# Nanobody replacements against a heavy metal transport detoxification protein

The target was a heavy metal transport detoxification protein from Cyanobacteriota.

Target sequence: MAIQLKVPSIVCDGCADTITKAITELDSGAKVKVNVETKEVSTETSASESAVREAITAKGHTVE

Starting nanobody, numbered sequentially along the chain: QVQLQESGGGLVQAGGSLRLSCTYSGQISSIFAVGWFRQAPGKERETVATIYFFNGRTQYADAVKGRFTISRDNAKDTVYLEMNSLKPEDTAVYYCASDSWYSYYGDFDNWGQGTQVTVSS

Structure prediction before any mutation:
């Protein structure tokens, strides 16, 4: 499934690393693109959108 | 690595149509997006159109909306730019480029060599 989310709390590469790890911990086969400038997270994953949102918010990030 | 090769450029009269092809090969699974860009002499390179591989979404520069269409044919590993209602202002070298899943900035960092499009009045 293709999921795209806006994550306004992203400010640096470290945020991108944290979010990527959160999603790959949820689904080890996921592909993750984090655009630090646009604050967009895109993923190809078997996980649900609600699970992806929860994984990101559990790391302290805000999802719109 | 991903290799990109453009084709289909040429000379066309104003109001005419042309279809560009961008054939990609190599590590295709790393491709997040392919874009078409153009650069006219003495001008900065500008984005023309983008297609995102993971969801099929497309984006267009305002100057080409309604006239140009970007599309992908997975069976042929090719992205197309269909250009209709061409104007002399569309004269430029056209490039395809790819953006990778593994970069953080949406930087198109892998480029073809370009194909010339010339629109005569």

All structures were predicted, and the binding outcomes were computed from them rather than measured.

## F54L+Y105Q

With F54L+Y105Q, predicted affinity for the target decreased relative to the starting design. F54 in CDR2 had rested on the target's strand residues A2, Q4, S42 and E44. Y105 in CDR3 had hydrogen-bonded to target D13 and lain against V36 and E37.

The variant could not be placed reliably on the target. Removing both rings plausibly cost packing surface, but neither replacement could be blamed alone. The starting design remained the running best.

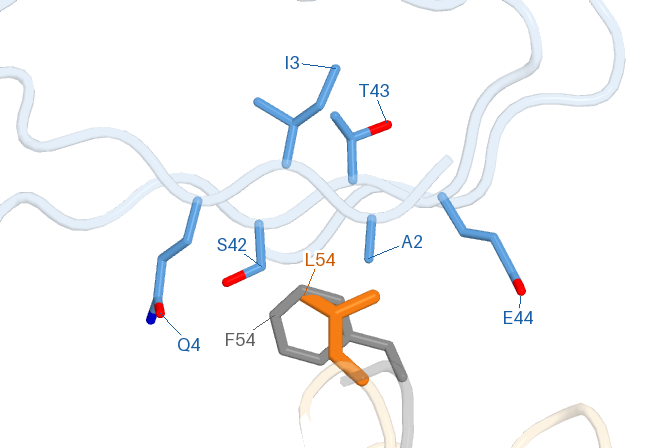
F54L near target A2, Q4, S42 and E44, with the old side chain gray, the new one orange and the target's residues blue. These views use one predicted model apiece and draw its polar contacts as dashes; the text follows the consensus of the predictions, so the two can differ.

## F32L+S100N

The F32L+S100N variant was expected to show much weaker binding than the running best. F32 in CDR1 had packed against target K33 and S42, while S100 in CDR3 had made a backbone hydrogen bond to the same lysine. No dependable binding arrangement emerged. Leucine lacks the flat face of phenylalanine and asparagine is bulkier than serine, so either could have disturbed the fit around K33.

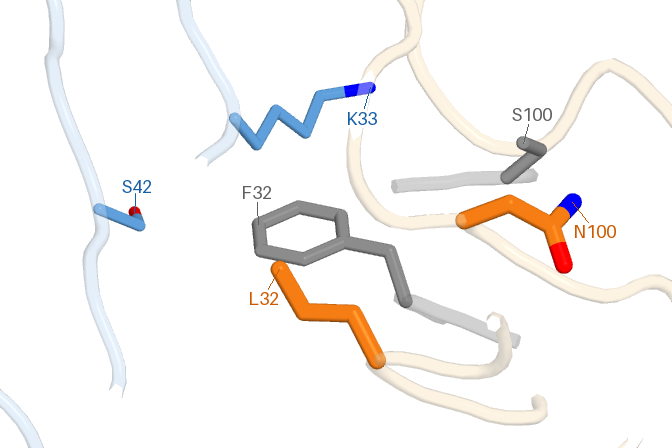
F32L+S100N beside target K33 and S42.

## S29D

Computed affinity following S29D turned out higher, and this variant became the running best. Position 29 in CDR1 made a backbone hydrogen bond to target K31 both before and after, so the contacts did not explain the gain. A negative charge near that lysine may have added attraction, although no salt bridge appeared.

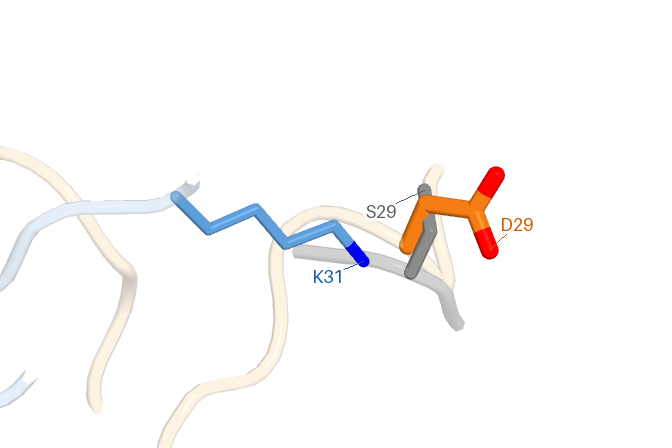
S29D beside target K31.

## Y105R

The Y105R variant was dropped, as it was predicted to bind worse. Arginine turned the hydrogen bond with target D13 into a salt bridge. However, it gave up the tyrosine's packing against target V36 and E37, along with a backbone hydrogen bond to K33 present in the running best. The new charge pair apparently did not cover those losses.

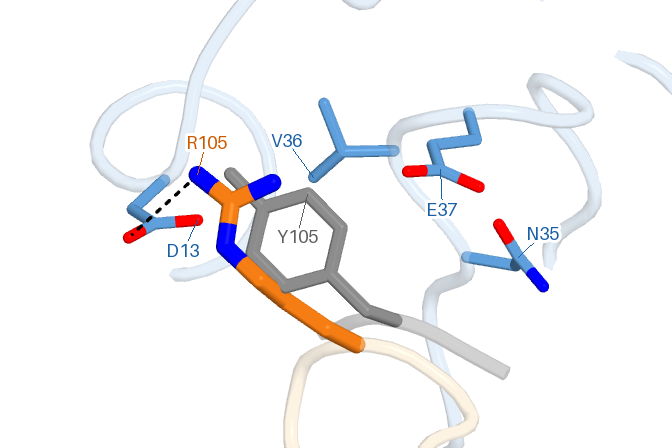
Y105R with target D13, N35, V36 and E37.

## S103L+Y104F

If S103L+Y104F were made, the prediction indicated, binding would be compromised. In CDR3, S103 had held target K33 through backbone and side-chain hydrogen bonds, whereas leucine found no lasting partner. Y104 had lain against target D13, A16, D17 and V36, with a hydrogen bond to D17 and a backbone pairing with V36.

Phenylalanine, which lacks the hydroxyl, instead touched target T20 and paired with the backbone of V34. Binder W101 and G106 picked up contacts, while Y105 lost its packing against target E37. Together, the replacements seemed to have shifted the loop into a less favorable position.

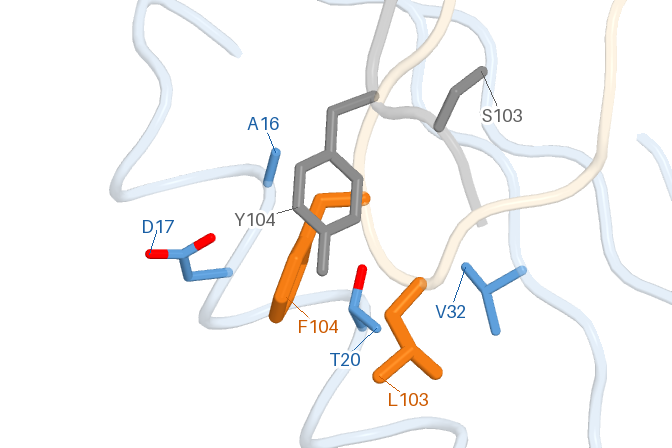
S103L+Y104F, with the old binder laid onto the new pose, near target A16, D17, T20 and V32.

## Y105F

With Y105F introduced, the modelled affinity fell. Without the hydroxyl, the hydrogen bond to target D13 disappeared, and the ring moved from V36 and E37 to K33 and N35. Neighboring Y104 lost its packing against target A16 and D17 and its backbone pairing with V36. Despite some new contacts elsewhere, the result suggested that the link to D13 helped position this stretch of CDR3.

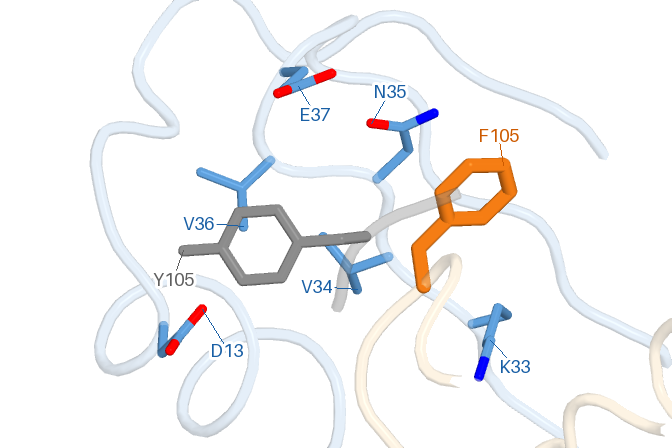
Y105F among target D13, K33, N35, V36 and E37.

## F32Y+D99K

In the case of F32Y+D99K, predicted affinity decreased sharply. D99 in CDR3 had formed a salt bridge with target K33, against which F32 also packed. The variant's placement was too uncertain to assign contacts. A lysine at 99 would be expected to repel K33, though the added hydroxyl at 32 may also have contributed.

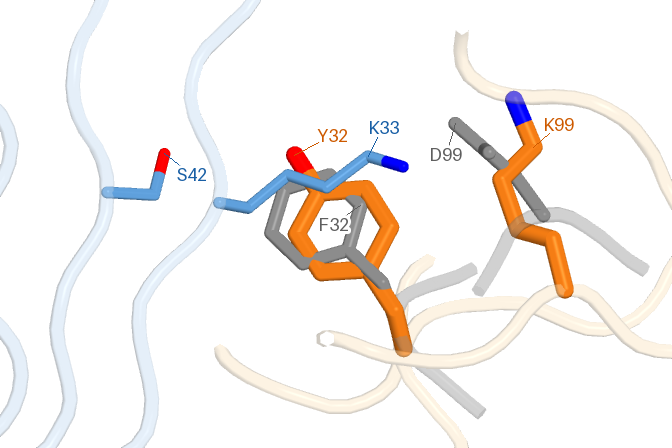
F32Y+D99K beside target K33 and S42.

## Y105R+G106S

The Y105R+G106S variant was predicted to bind more strongly, and both replacements joined S29D in the running best. G106 in CDR3 had only grazed target N35, but serine hydrogen-bonded to it. R105 formed its salt bridge with target D13, this time retaining the backbone bond to K33 and the packing against E37.

Since Y105R alone had lost ground in the same background, G106S made the difference. Serine is less flexible than glycine and may have steadied the loop in a shape that suited arginine. Whether it would have helped alongside tyrosine was not tested.

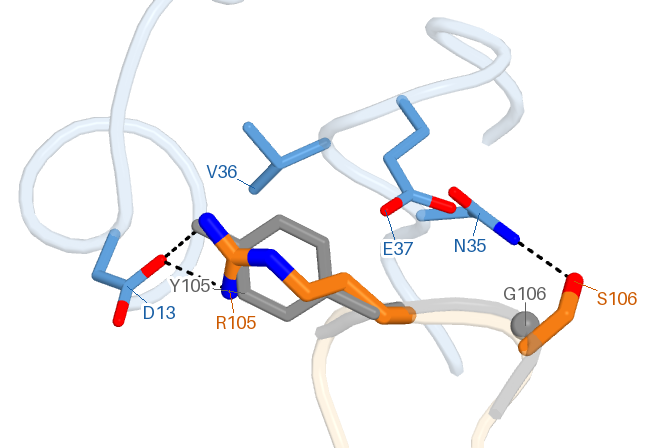
Y105R+G106S with target D13, N35, V36 and E37.

## R57L+Y104K

Computed affinity after R57L+Y104K came out lower. R57 in CDR2 had only brushed target Q4, whereas Y104 had made extensive contact with the target helix at D13, A16 and D17. Neither new residue kept a stable contact. R105 also lost its packing against target E37, and S106 its bond to target N35. The missing tyrosine was the likelier cause, though the two effects were not separated.

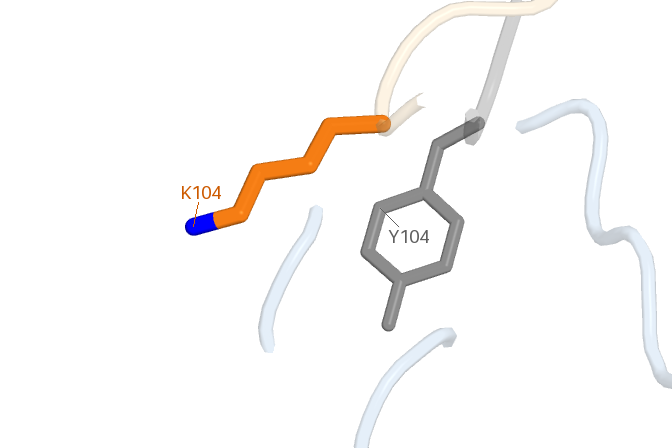
Y104K, with the old binder laid onto the new pose and no target residue close enough to draw.

## F32W+S103I

The F32W+S103I variant was set aside, with poorer predicted binding. Tryptophan still lay against target K33 and S42. Isoleucine kept the backbone hydrogen bond to K33 but could not supply serine's side-chain bond. Binder Y102 gained contacts with target T20, A30 and V32, so additional contacts did not guarantee a better design. They offered no clear explanation here, although the larger side chains may have strained the fit.

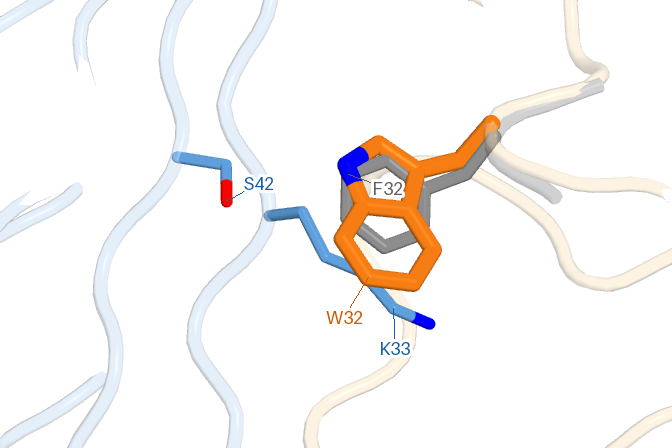
F32W beside target K33 and S42.

## D29E+W101H

Were D29E+W101H made, binding would be severely impaired, according to the prediction. W101 in CDR3 had spanned target K31, V32, K33, T43 and E44, and D29 had made a backbone hydrogen bond to K31. No trustworthy pose was found for the variant. Glutamate preserved the charge at 29, so suspicion fell more on the smaller, more polar histidine, without proof.

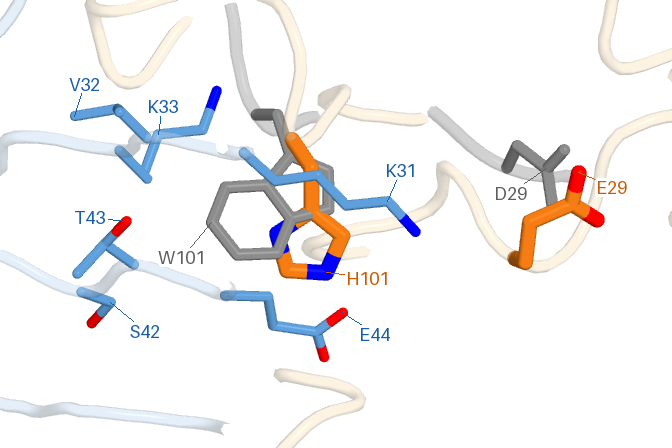
D29E+W101H near target K31, V32, K33, T43 and E44.

## F32G

Once F32G was introduced, modelled affinity fell steeply. Glycine removed the entire side chain that had rested on target K33 and S42, and the binder no longer had a well-defined position. This single replacement showed that position 32 mattered in itself, probably through the ring's packing and perhaps through the shape of CDR1.

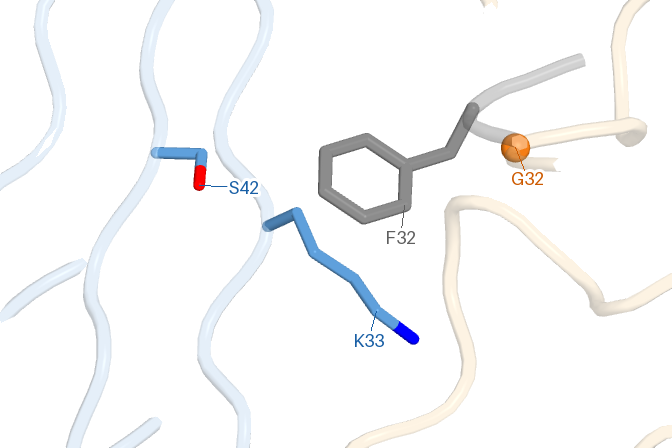
F32G beside target K33 and S42.

## S103D+R105D

With S103D+R105D, expected affinity decreased greatly. Both positions kept their backbone hydrogen bonds to target K33, and D103 even formed a salt bridge with it. D105, however, lost the salt bridge to target D13 and the packing against E37. Placing a negative charge near those two acidic residues plausibly outweighed any benefit at 103.

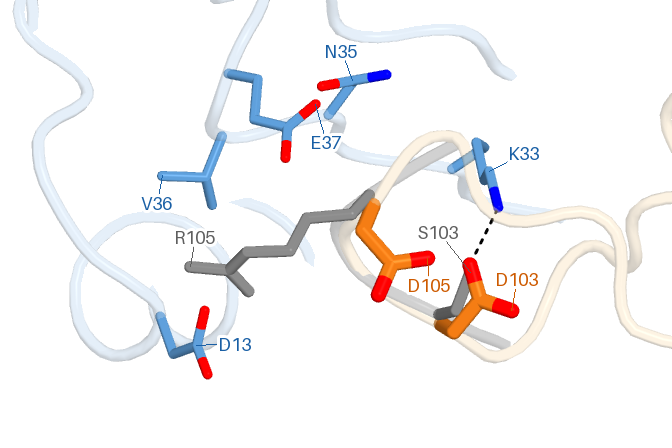
S103D+R105D with target D13, K33, N35, V36 and E37.

## F54Y+R105N

The F54Y+R105N variant was predicted to bind far more weakly than the running best. Tyrosine kept the packing against target A2 and S42 and added a hydrogen bond to S42, but lost Q4 and E44. The short, neutral N105 retained only the backbone bond to target K33, giving up D13 and E37. Both sites lost contacts, and either could have driven the decline.

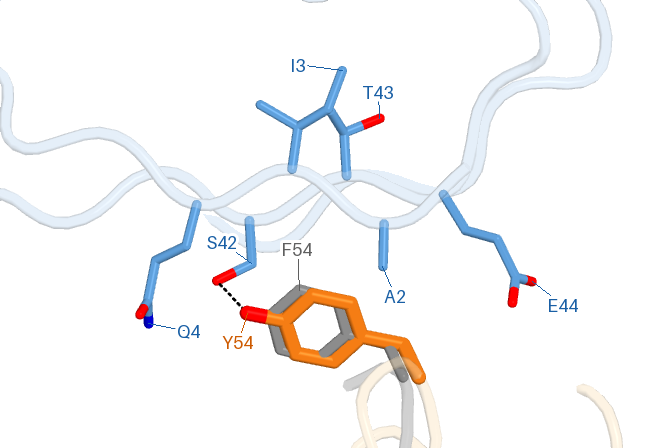
F54Y near target A2, Q4, S42 and E44.

## F54T

Computed affinity following F54T turned out much lower. Where phenylalanine had covered target A2, Q4, S42 and E44, threonine made only glancing contact with A2 and E44. Even polar residues offer carbon atoms for a ring to rest on, and the short, branched threonine apparently could not span this surface.

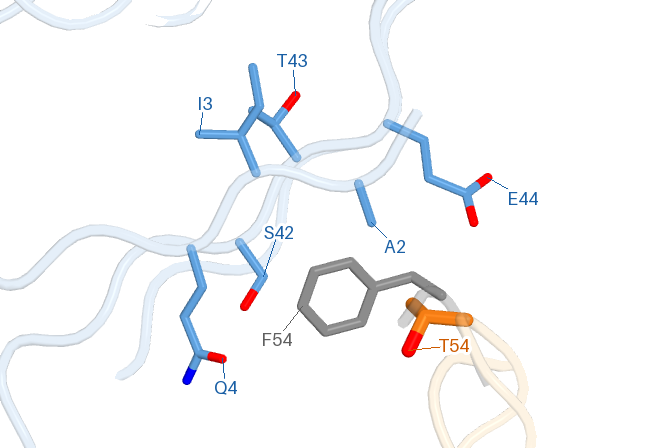
F54T near target A2, Q4, S42 and E44.

## Y104V

The Y104V variant was discarded, its modelled binding being worse. Valine kept neither the tyrosine's contacts with the target helix nor its backbone pairing with target V36. The losses spread: S103 gave up its backbone bond to target K33, and R105 its contacts with target D13 and E37. Y104 thus appeared to hold its neighbors in place as well.

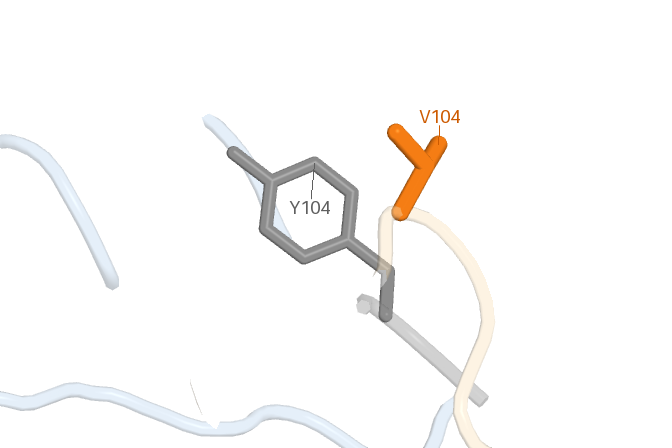
Y104V, with the old binder laid onto the new pose and no target residue near enough to show.

## F54N+Y104D

If F54N+Y104D were made, binding was expected to suffer badly. Small polar side chains replaced the rings that had covered the target's strands and helix, and no reliable complex was obtained. D104 would also have brought a negative charge toward target D13 and D17. The result agreed with earlier losses at both positions, without apportioning the damage.

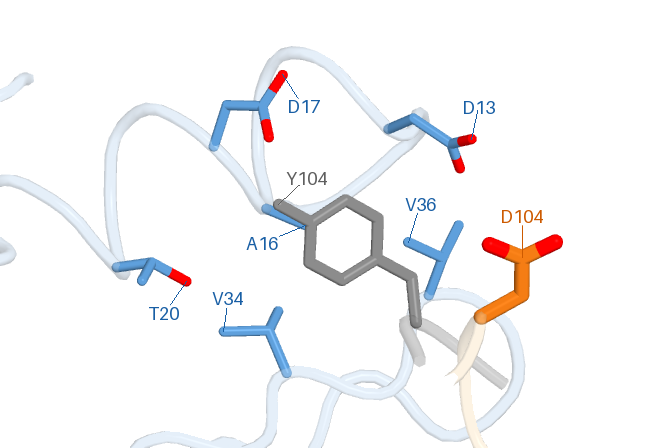
Y104D, with the variant laid onto the earlier design's pose, near target D13, A16, D17 and V36.

## D99N+W101Y

With D99N+W101Y introduced, predicted affinity rose substantially, and the variant became the running best. N99 exchanged the salt bridge with target K33 for a hydrogen bond. Y101 stayed against target K31, V32 and K33 but no longer reached T43 and E44.

Elsewhere, D29 traded its backbone bond to target K31 for a salt bridge, Y104 gained packing against target V34, and S106 added a backbone bond to target E37. S103 lost its side-chain bond to target K33. The binder may have settled into a better overall fit, but neither replacement could be credited separately.

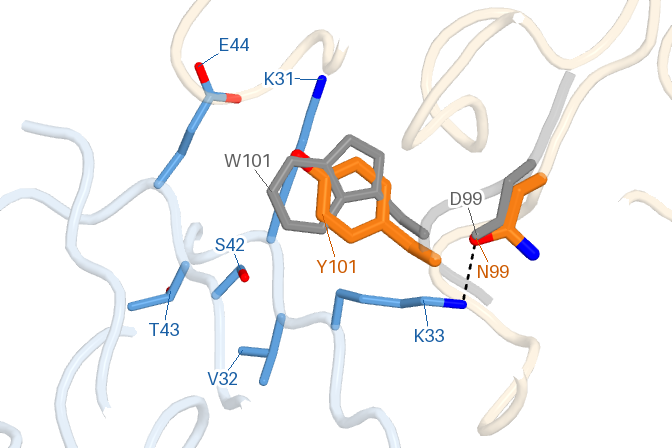
D99N+W101Y near target K31, V32, K33, T43 and E44.

## S29D+D99N+W101Y+Y105R+G106S

The overall best design carried these five replacements. Its interface was modelled with confidence, and it was predicted to bind far better than the starting nanobody.

Final sequence: QVQLQESGGGLVQAGGSLRLSCTYSGQIDSIFAVGWFRQAPGKERETVATIYFFNGRTQYADAVKGRFTISRDNAKDTVYLEMNSLKPEDTAVYYCASNSYYSYRSDFDNWGQGTQVTVSS

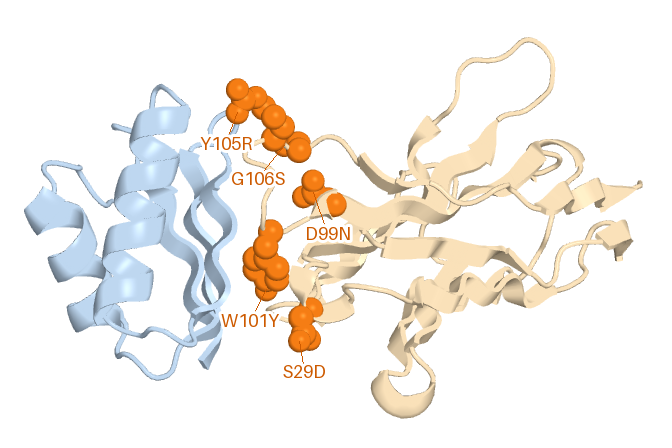
The whole final complex, with the target pale blue, the binder pale orange and the side chains that differ from the start as orange spheres.

## What this target wanted from a binder

The predictions favored aromatic side chains at four binder positions. F32 and Y101 packed around target K33, F54 covered the strand surface at target A2, Q4, S42 and E44, and Y104 lay on the helix with a hydrogen bond to target D17. Every variant that altered 32, 54 or 104 fared worse, and single replacements with small residues confirmed that each mattered.

Around the rings, the predictions favored complementary charges and hydrogen bonds: D29 facing target K31, N99 bonding to target K33, and R105 facing target D13, provided that S106 lay alongside to engage target N35. Binder S100, S103 and R105 also held K33 through backbone hydrogen bonds. Serine remained preferred at 100 and 103, although its alternatives were tested only in pairs.

The predictions argued against shrinking the rings at 32, 54 and 104 or losing the polar link from 105 to target D13. Less directly, they disfavored a positive charge at 99 and negative charges at 104 or 105. Binder D107 remained close to the like-charged target E37, a possible repulsion that no variant examined.